# Side-chain swaps in a nanobody against a bacterial DUF59 protein

The surface covered by this nanobody, on a bacterial DUF59 domain-containing protein, was made mostly of loops, with some helix alongside. It was rich in proline and aliphatic side chains and offered backbone groups for hydrogen bonding. All structures and outcomes here came from computational prediction, and none from laboratory measurement.

Target sequence: MDASREESPSPPPPDSALAAAPNPGAAPAPAGGPTAPTEQQVWEVLRTCYDPEIPVNIVDLGLVYDIDLRGSTVNLKMTLTAPGCHLGGQIAGDVQTKILSLDGIEEANVELVWDPPWHPSMISAAGKKILGLE

Starting nanobody: QVQLVESGGGLVQAGGSLRLSCAASGSISGVTLAGWYRQAPGKQRELVATIFHNGILLYADSVKGRFTISRDNAKNTVYLQMNSLKPEDTAVYYCRHLIRRGGEFYDYWGQGTQVTVSS

Folding the sequences together gives this model.
């Protein structure tokens, strides 16, 4: 099945409109330099996060629904393969910790969402290959 | 250790039905997915049906509406109900379980059961 509609978007220039700029009234920040975080770097880190039930990273499983990078803050919406999973807090914490490891990220907010419910059709072609579902 | 034993294969006329069973011996906690695959002579093995840990089902397009995968957890058994069989369904059918244990993933396969559909 075609999972291209559920694949991660190509990263736009993530900081073009919202650099890692200071709050109003603070000293000018060195925003937009080589150390500024990019949405692509966030996606790459998310590919190191794995579902505890299925041996595929959360990006290839189609669990990442939205990434919103605003300066040094990442707001992530993601789901789980089973909404009753008591490991949800552990997974969200692991994701948060890994996002915070990126240079220039000071805050990461991981929200677990349940709409739409996850379905295996959201698995990427790479994920299907790993699972032997192609 | 998990061992998978398929049964229920055989010779059937086109339009007929068969039910395949896959009994798992040993502990099957942590099953990520279970499924059926088939391989016809001279062809690559292909997915037929999958049941995920959350109960969601996937089917190959060629079998949708004709085949049904189900699971009986009390019997540690996965089934494939095969209706409206066609000669092109002739293959060796293999049961698969992907199991998570102790942070590791283990892929178990049965020995296969022959299904032959005569025209």
């Amino acid at each position: 099945m075609d999972a291209s509609r559920e694949e991660s978007p190509s990263p736009p220039p993530p900081d073009s409109a919202l650099a890692a700029a200071p709050n109003p009234g603070a000293a000018p920040a060195p925003a937009g330099g080589p150390t500024a975080p990019t949405e692509q770097q966030v996606w790459e880190v998310l590919r190191t996060c794995y579902d505890p039930e299925i041996p595929v990273n959360i990006v290839d499983l189609g669990l990442v629904y939205d990434i919103d990078l605003r300066g040094s803050t990442v707001n992530l919406k993601m789901t789980l393969t089973a909404p009753g999973c008591h490991l949800g807090g552990q997974i969200a914490g692991d994701v948060q910790t890994k996002i915070l490891s990126l240079d220039g990220i000071e805050e990461a907010n991981v929200e677990l969402v349940w709409d739409p419910p996850w379905h295996p059709s959201m698995i990427s072609a790479a994920g299907k290959k790993i699972l032997g579902l192609e | 250790q998990v061992q998978l034993v398929e049964s229920g294969g055989g010779l059937v006329q086109a339009g007929g039905s068969l039910r395949l069973s896959c009994a798992a011996s040993g502990s099957i906690s942590g099953v990520t997915l279970a499924g059926w695959y088939r391989q016809a002579p001279g062809k690559q093995r292909e997915l037929v049906a999958t049941i995920f840990h959350n109960g969601i089902l996937l089917y190959a397009d060629s079998v949708k509406g004709r085949f049904t995968i189900s699971r009986d957890n009390a019997k540690n058994t996965v089934y494939l109900q095969m209706n409206s069989l066609k000669p092109e369904d002739t293959a060796v059918y293999y049961c698969r379980h992907l199991i998570r244990r102790g942070g590791e993933f283990y892929d178990y396969w049965g020995q296969g059961t022959q299904v032959t559909v005569s025209s």

Residues are numbered sequentially along each chain, not by an antibody scheme. The covered surface comprised the target's P52 to P55 loop, T81 and A82, a stretch around P120, and L131 to L133 near the C terminus. Each trial was made on the best design so far, the incumbent, and every swap names a binder residue.

1. F52L changed a CDR2 phenylalanine that lay against the target's I54, P120, I123 and L133. Against the incumbent, the variant lost heavily on predicted affinity and was dropped. It could not be placed reliably on the target. The ring had bridged hydrophobic residues from separate parts of the chain, and leucine was probably too small to span them.

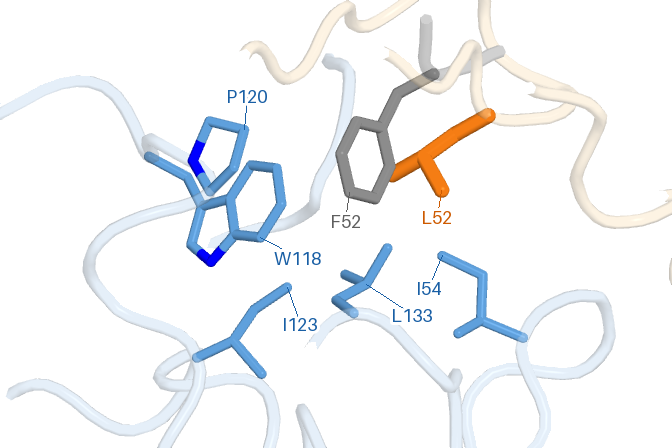
F52L is shown with target residues I54, W118, P120, I123 and L133, with the old side chain gray, the new one orange and the target's residues blue. These views use one predicted model apiece and draw its polar contacts as dashes; the description keeps to bonds found in a majority of the models.

2. H53F + L58Y altered two CDR2 positions. H53 had touched the target's E53 and I54 and hydrogen-bonded to T81, while L58 had rested on P120. Predicted affinity turned out higher, and the variant became the incumbent. F53 gave up the hydrogen bond but lay against E53, I54, T81 and A82, and Y58 kept the P120 contact. Broader nonpolar packing and a ring against proline were both plausible benefits, but this trial could not separate them.

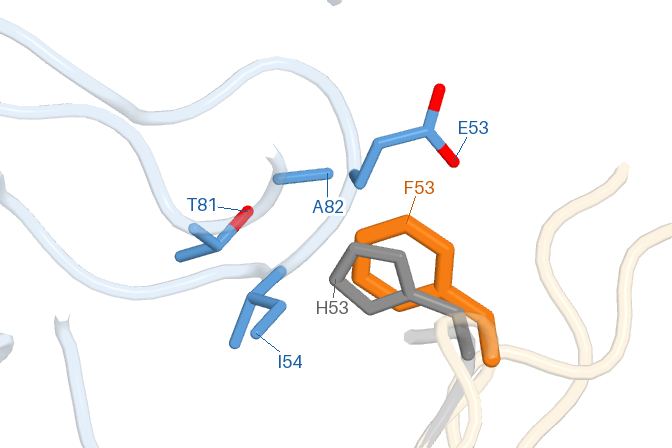
H53F is shown with target residues E53, I54, T81 and A82.

3. D107N removed a negative charge from a CDR3 residue with no steady target contact. The modelled result was essentially no change in binding, and the incumbent stayed. N107 was equally detached, and although the binder's F53 lost contact with the target's T81, there was no evident cost. The charge at 107 seemed to matter little.

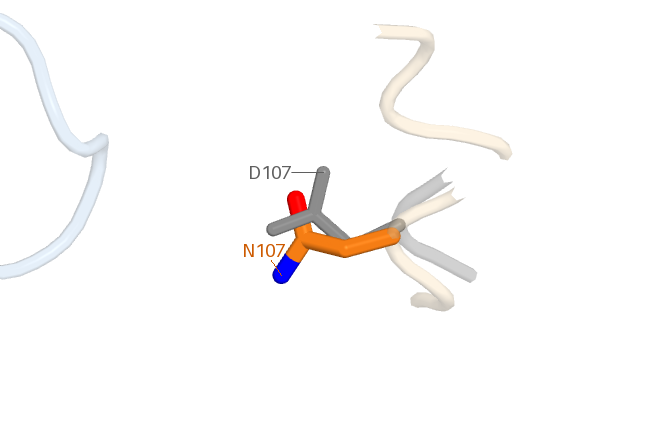
D107N is shown with no target residue close enough to be drawn.

4. N54Y + L98Y replaced a CDR2 asparagine that hydrogen-bonded to the backbone of the target's T81 and a CDR3 leucine that touched P55. The swaps left the nanobody a far weaker predicted binder and were discarded. No dependable binding arrangement emerged. Losing the hydrogen bond, or crowding either site with a large ring, could have been responsible.

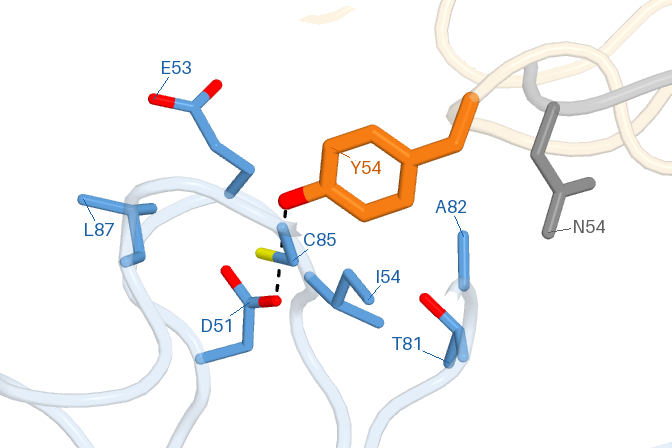
N54Y is shown with target residues D51, E53, I54, T81, A82, C85 and L87.

5. N54I + Y58I changed the CDR2 residues that bonded to the target's T81 backbone and rested on P120, respectively. Computed binding came out much weaker than for the incumbent, which was retained. I54 of the binder touched T81 but had no side-chain group for a hydrogen bond, and I58 met P120 and L133. The neighboring F53 lost its contacts with the target's I54, T81 and A82. The asparagine may have held this part of CDR2 in place, although the swap at 58 could also have contributed.

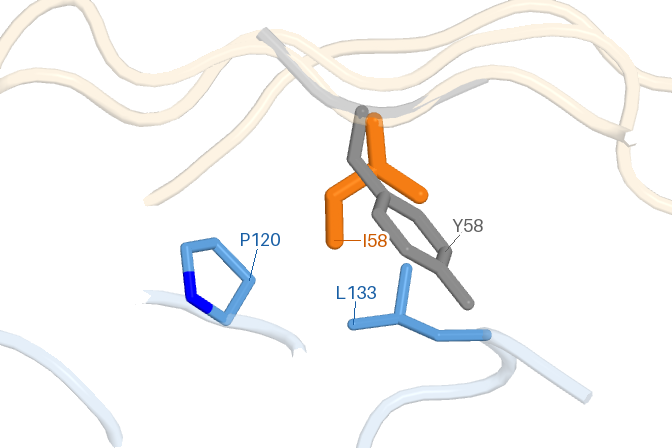
Y58I is shown with target residues P120 and L133, with the old binder laid onto the new pose.

6. Y58W + R96I replaced the tyrosine on the target's P120 and a CDR3 arginine that hydrogen-bonded to the L131 backbone. The variant fell far below the incumbent in predicted affinity and was set aside. Its position on the target was too uncertain for contacts to be assigned. Isoleucine could not supply the arginine's hydrogen bond, and tryptophan may have been too bulky at 58.

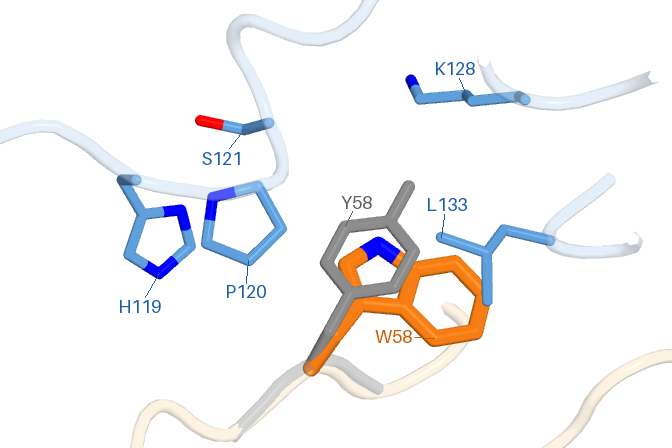
Y58W is shown with target residues H119, P120, S121, K128 and L133, with the variant laid onto the earlier design's pose.

7. Y58D + R96S put small polar residues at the same two positions, facing the target's P120 and L131. Predicted affinity turned out far lower, so the incumbent stood. Again no reliable complex was obtained. Aspartate offered little surface to a proline, and serine probably could not reach L131. Both this trial and trial 6 suggested a need for R96, but neither tested it alone.

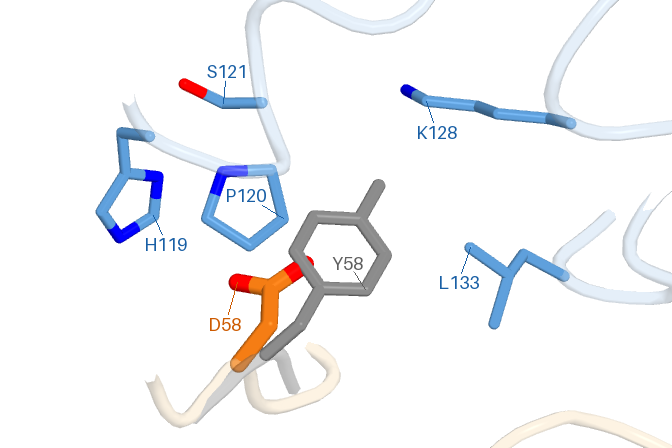
Y58D is shown with target residues H119, P120, S121, K128 and L133.

8. T32S removed a methyl group from a CDR1 threonine that hydrogen-bonded to the target's E53 backbone and touched I54. The result was a predicted improvement in binding, and the swap was carried forward. S32 kept the hydrogen bond and gave up the I54 contact. The hydroxyl was apparently the useful part, and the methyl may have crowded the loop or constrained the bond's geometry.

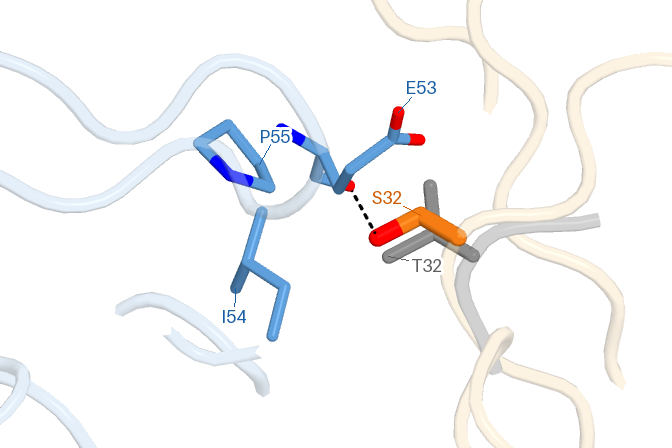
T32S is shown with target residues E53, I54 and P55.

9. Y58L + L98V shrank the side chains resting on the target's P120 and P55. The pair left the nanobody a weaker predicted binder and was not kept. V98 still reached P55, but L58 lost P120 and only grazed L133, while the binder's I56 shifted from the target's W118 to H119. Poorer coverage of P120 was a likely cause, though the shorter residue at 98 could have shared the cost.

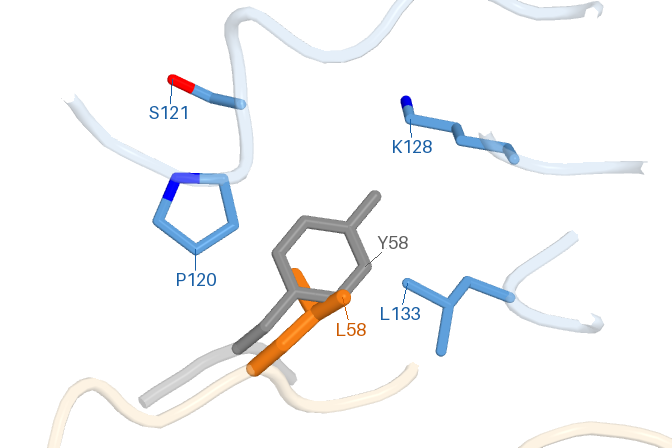
Y58L is shown with target residues P120, S121, K128 and L133.

10. F105V replaced a CDR3 ring that lay across the target's E53, I54 and P55. Modelled binding came out weaker than for the incumbent, and F105 stayed. Valine reached only P55. Elsewhere, the binder's L33 gained contact with L131, and its framework Y37 stopped resting against G132. The broad ring probably covered the target loop in a way that a short branched side chain could not.

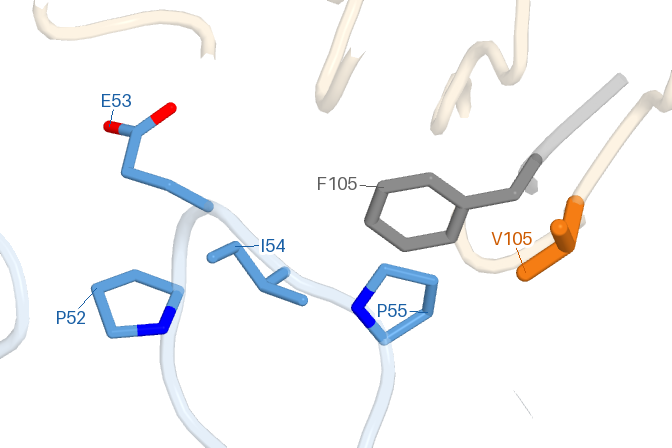
F105V is shown with target residues P52, E53, I54 and P55.

11. I56G removed a CDR2 side chain that touched the target's W118 and P120. The variant roughly tied with the incumbent on predicted affinity and was not adopted. G56 merely brushed P120, the binder's F52 gained contact with I123, and its R100 lost a salt bridge to E53. Either these changes offset one another or the isoleucine's contacts had been worth little.

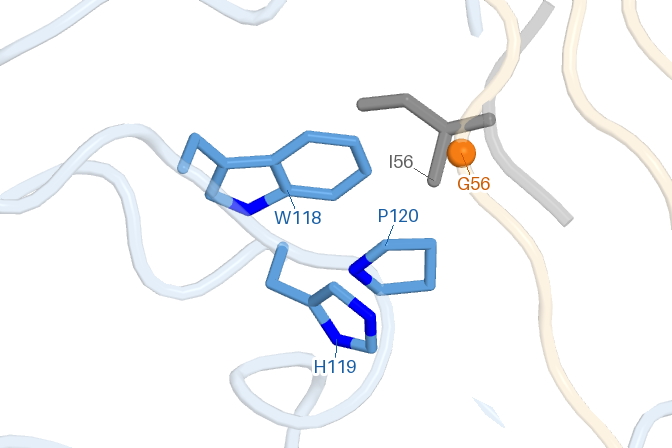
I56G is shown with target residues W118, H119 and P120.

12. S32G + F53G removed the hydroxyl bonded to the target's E53 backbone and the ring lying against E53, I54, T81 and A82. Predicted affinity turned out much lower, and both swaps were rejected. G32 scarcely met E53, G53 made no steady contact, and the salt bridge from the binder's R100 to E53 disappeared. Lost packing, the missing hydrogen bond and greater loop flexibility could all have contributed.

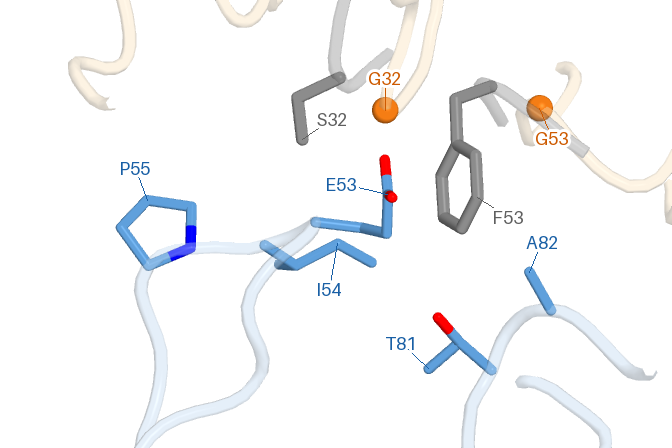
F53G and S32G are shown with target residues E53, I54, P55, T81 and A82.

13. A34S added a hydroxyl to a CDR1 residue with no steady target contact. The computed result was an improvement in binding, and the variant became the incumbent. S34 made no steady contact either, so the interface did not explain the gain. An indirect effect on the nanobody's loop shape was one possibility.

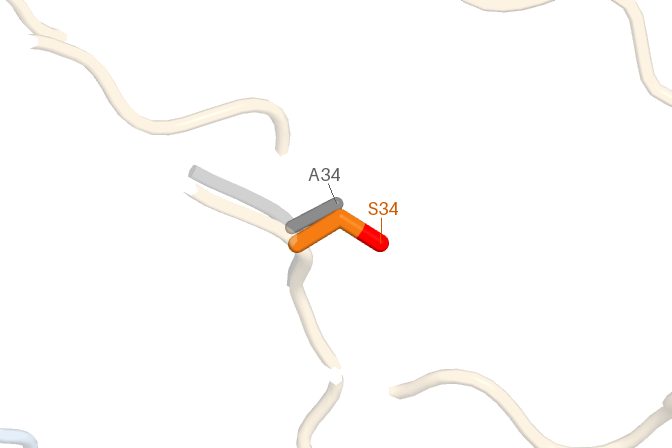
A34S is shown with no target residue close enough to be drawn.

14. S32T restored the methyl group to the residue bonded to the target's E53 backbone. The swap left the nanobody a weaker predicted binder, and serine was retained. T32 kept the hydrogen bond and regained its contact with the target's I54. This agreed with trial 8 in a second background: an extra contact need not be a favorable one.

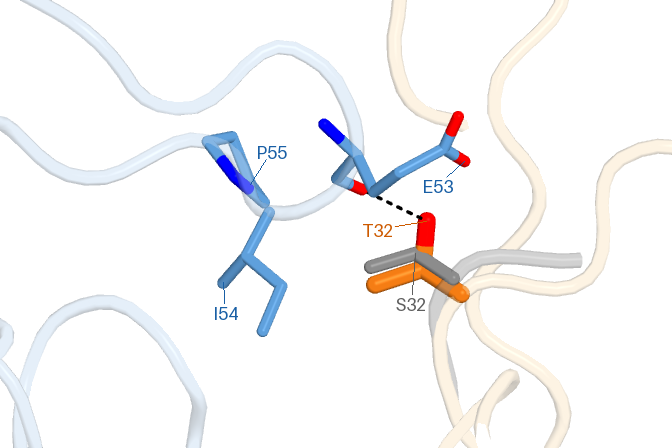
S32T is shown with target residues E53, I54 and P55.

15. Y58L, this time alone, replaced the ring resting on the target's P120. Predicted binding came out weaker than for the incumbent, which kept its tyrosine. L58 made only glancing contact with P120 and L133. This isolated a preference for tyrosine over leucine, probably because a flat aromatic face suits the proline ring. It also suggested that position 58 had contributed to the outcomes of trials 2 and 9.

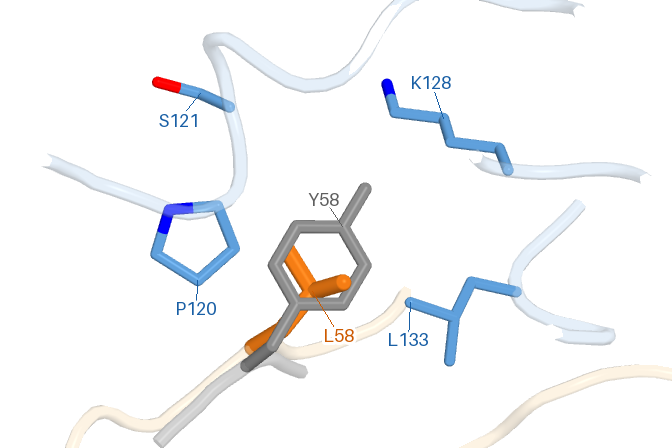
Y58L is shown with target residues P120, S121, K128 and L133.

The best design was that of trial 13, carrying T32S + A34S + H53F + L58Y. It was predicted to bind far better than the starting nanobody, and its interface was modelled with confidence.

Final nanobody: QVQLVESGGGLVQAGGSLRLSCAASGSISGVSLSGWYRQAPGKQRELVATIFFNGILYYADSVKGRFTISRDNAKNTVYLQMNSLKPEDTAVYYCRHLIRRGGEFYDYWGQGTQVTVSS

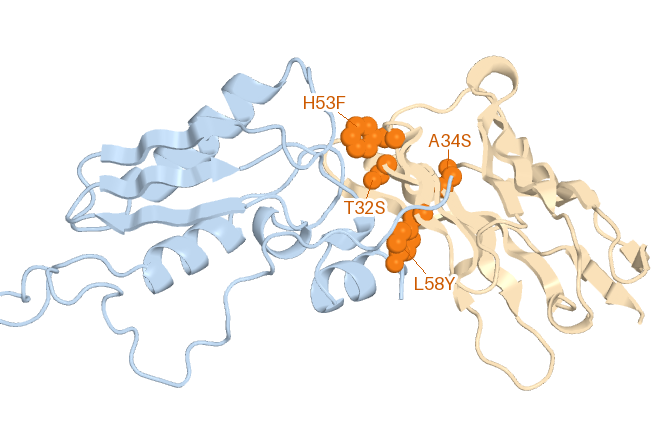
The whole final complex is shown with the target pale blue, the binder pale orange and the side chains that differ from the start as orange spheres.

The predictions favored aromatic side chains over this target's nonpolar patches. On the binder, F52 bridged the target's I54, P120 and L133, Y58 covered P120, and F105 lay across E53 to P55. Single swaps to smaller aliphatic residues lowered predicted affinity at all three positions, most severely at 52. F53, against E53, I54 and T81, fitted the pattern but was never tested alone.

Around these rings, the predictions favored polar side chains that reached the target's backbone. Serine was preferred to threonine at 32, opposite E53. N54, bonded to T81, and R96, bonded to L131, appeared worth keeping, as did L98 on P55, although all three were changed only in pairs. The backbone bonds from Y37 to G132 and from R100 to P52, and the contacts of L47 and T50 with L133, went untested. Serine was favored at 34 for no clear reason, while 56 tolerated glycine and 107 tolerated asparagine. The changes to avoid, by these predictions, were shrinking the aromatic contacts, adding a methyl group at 32 and giving up the backbone hydrogen bonds.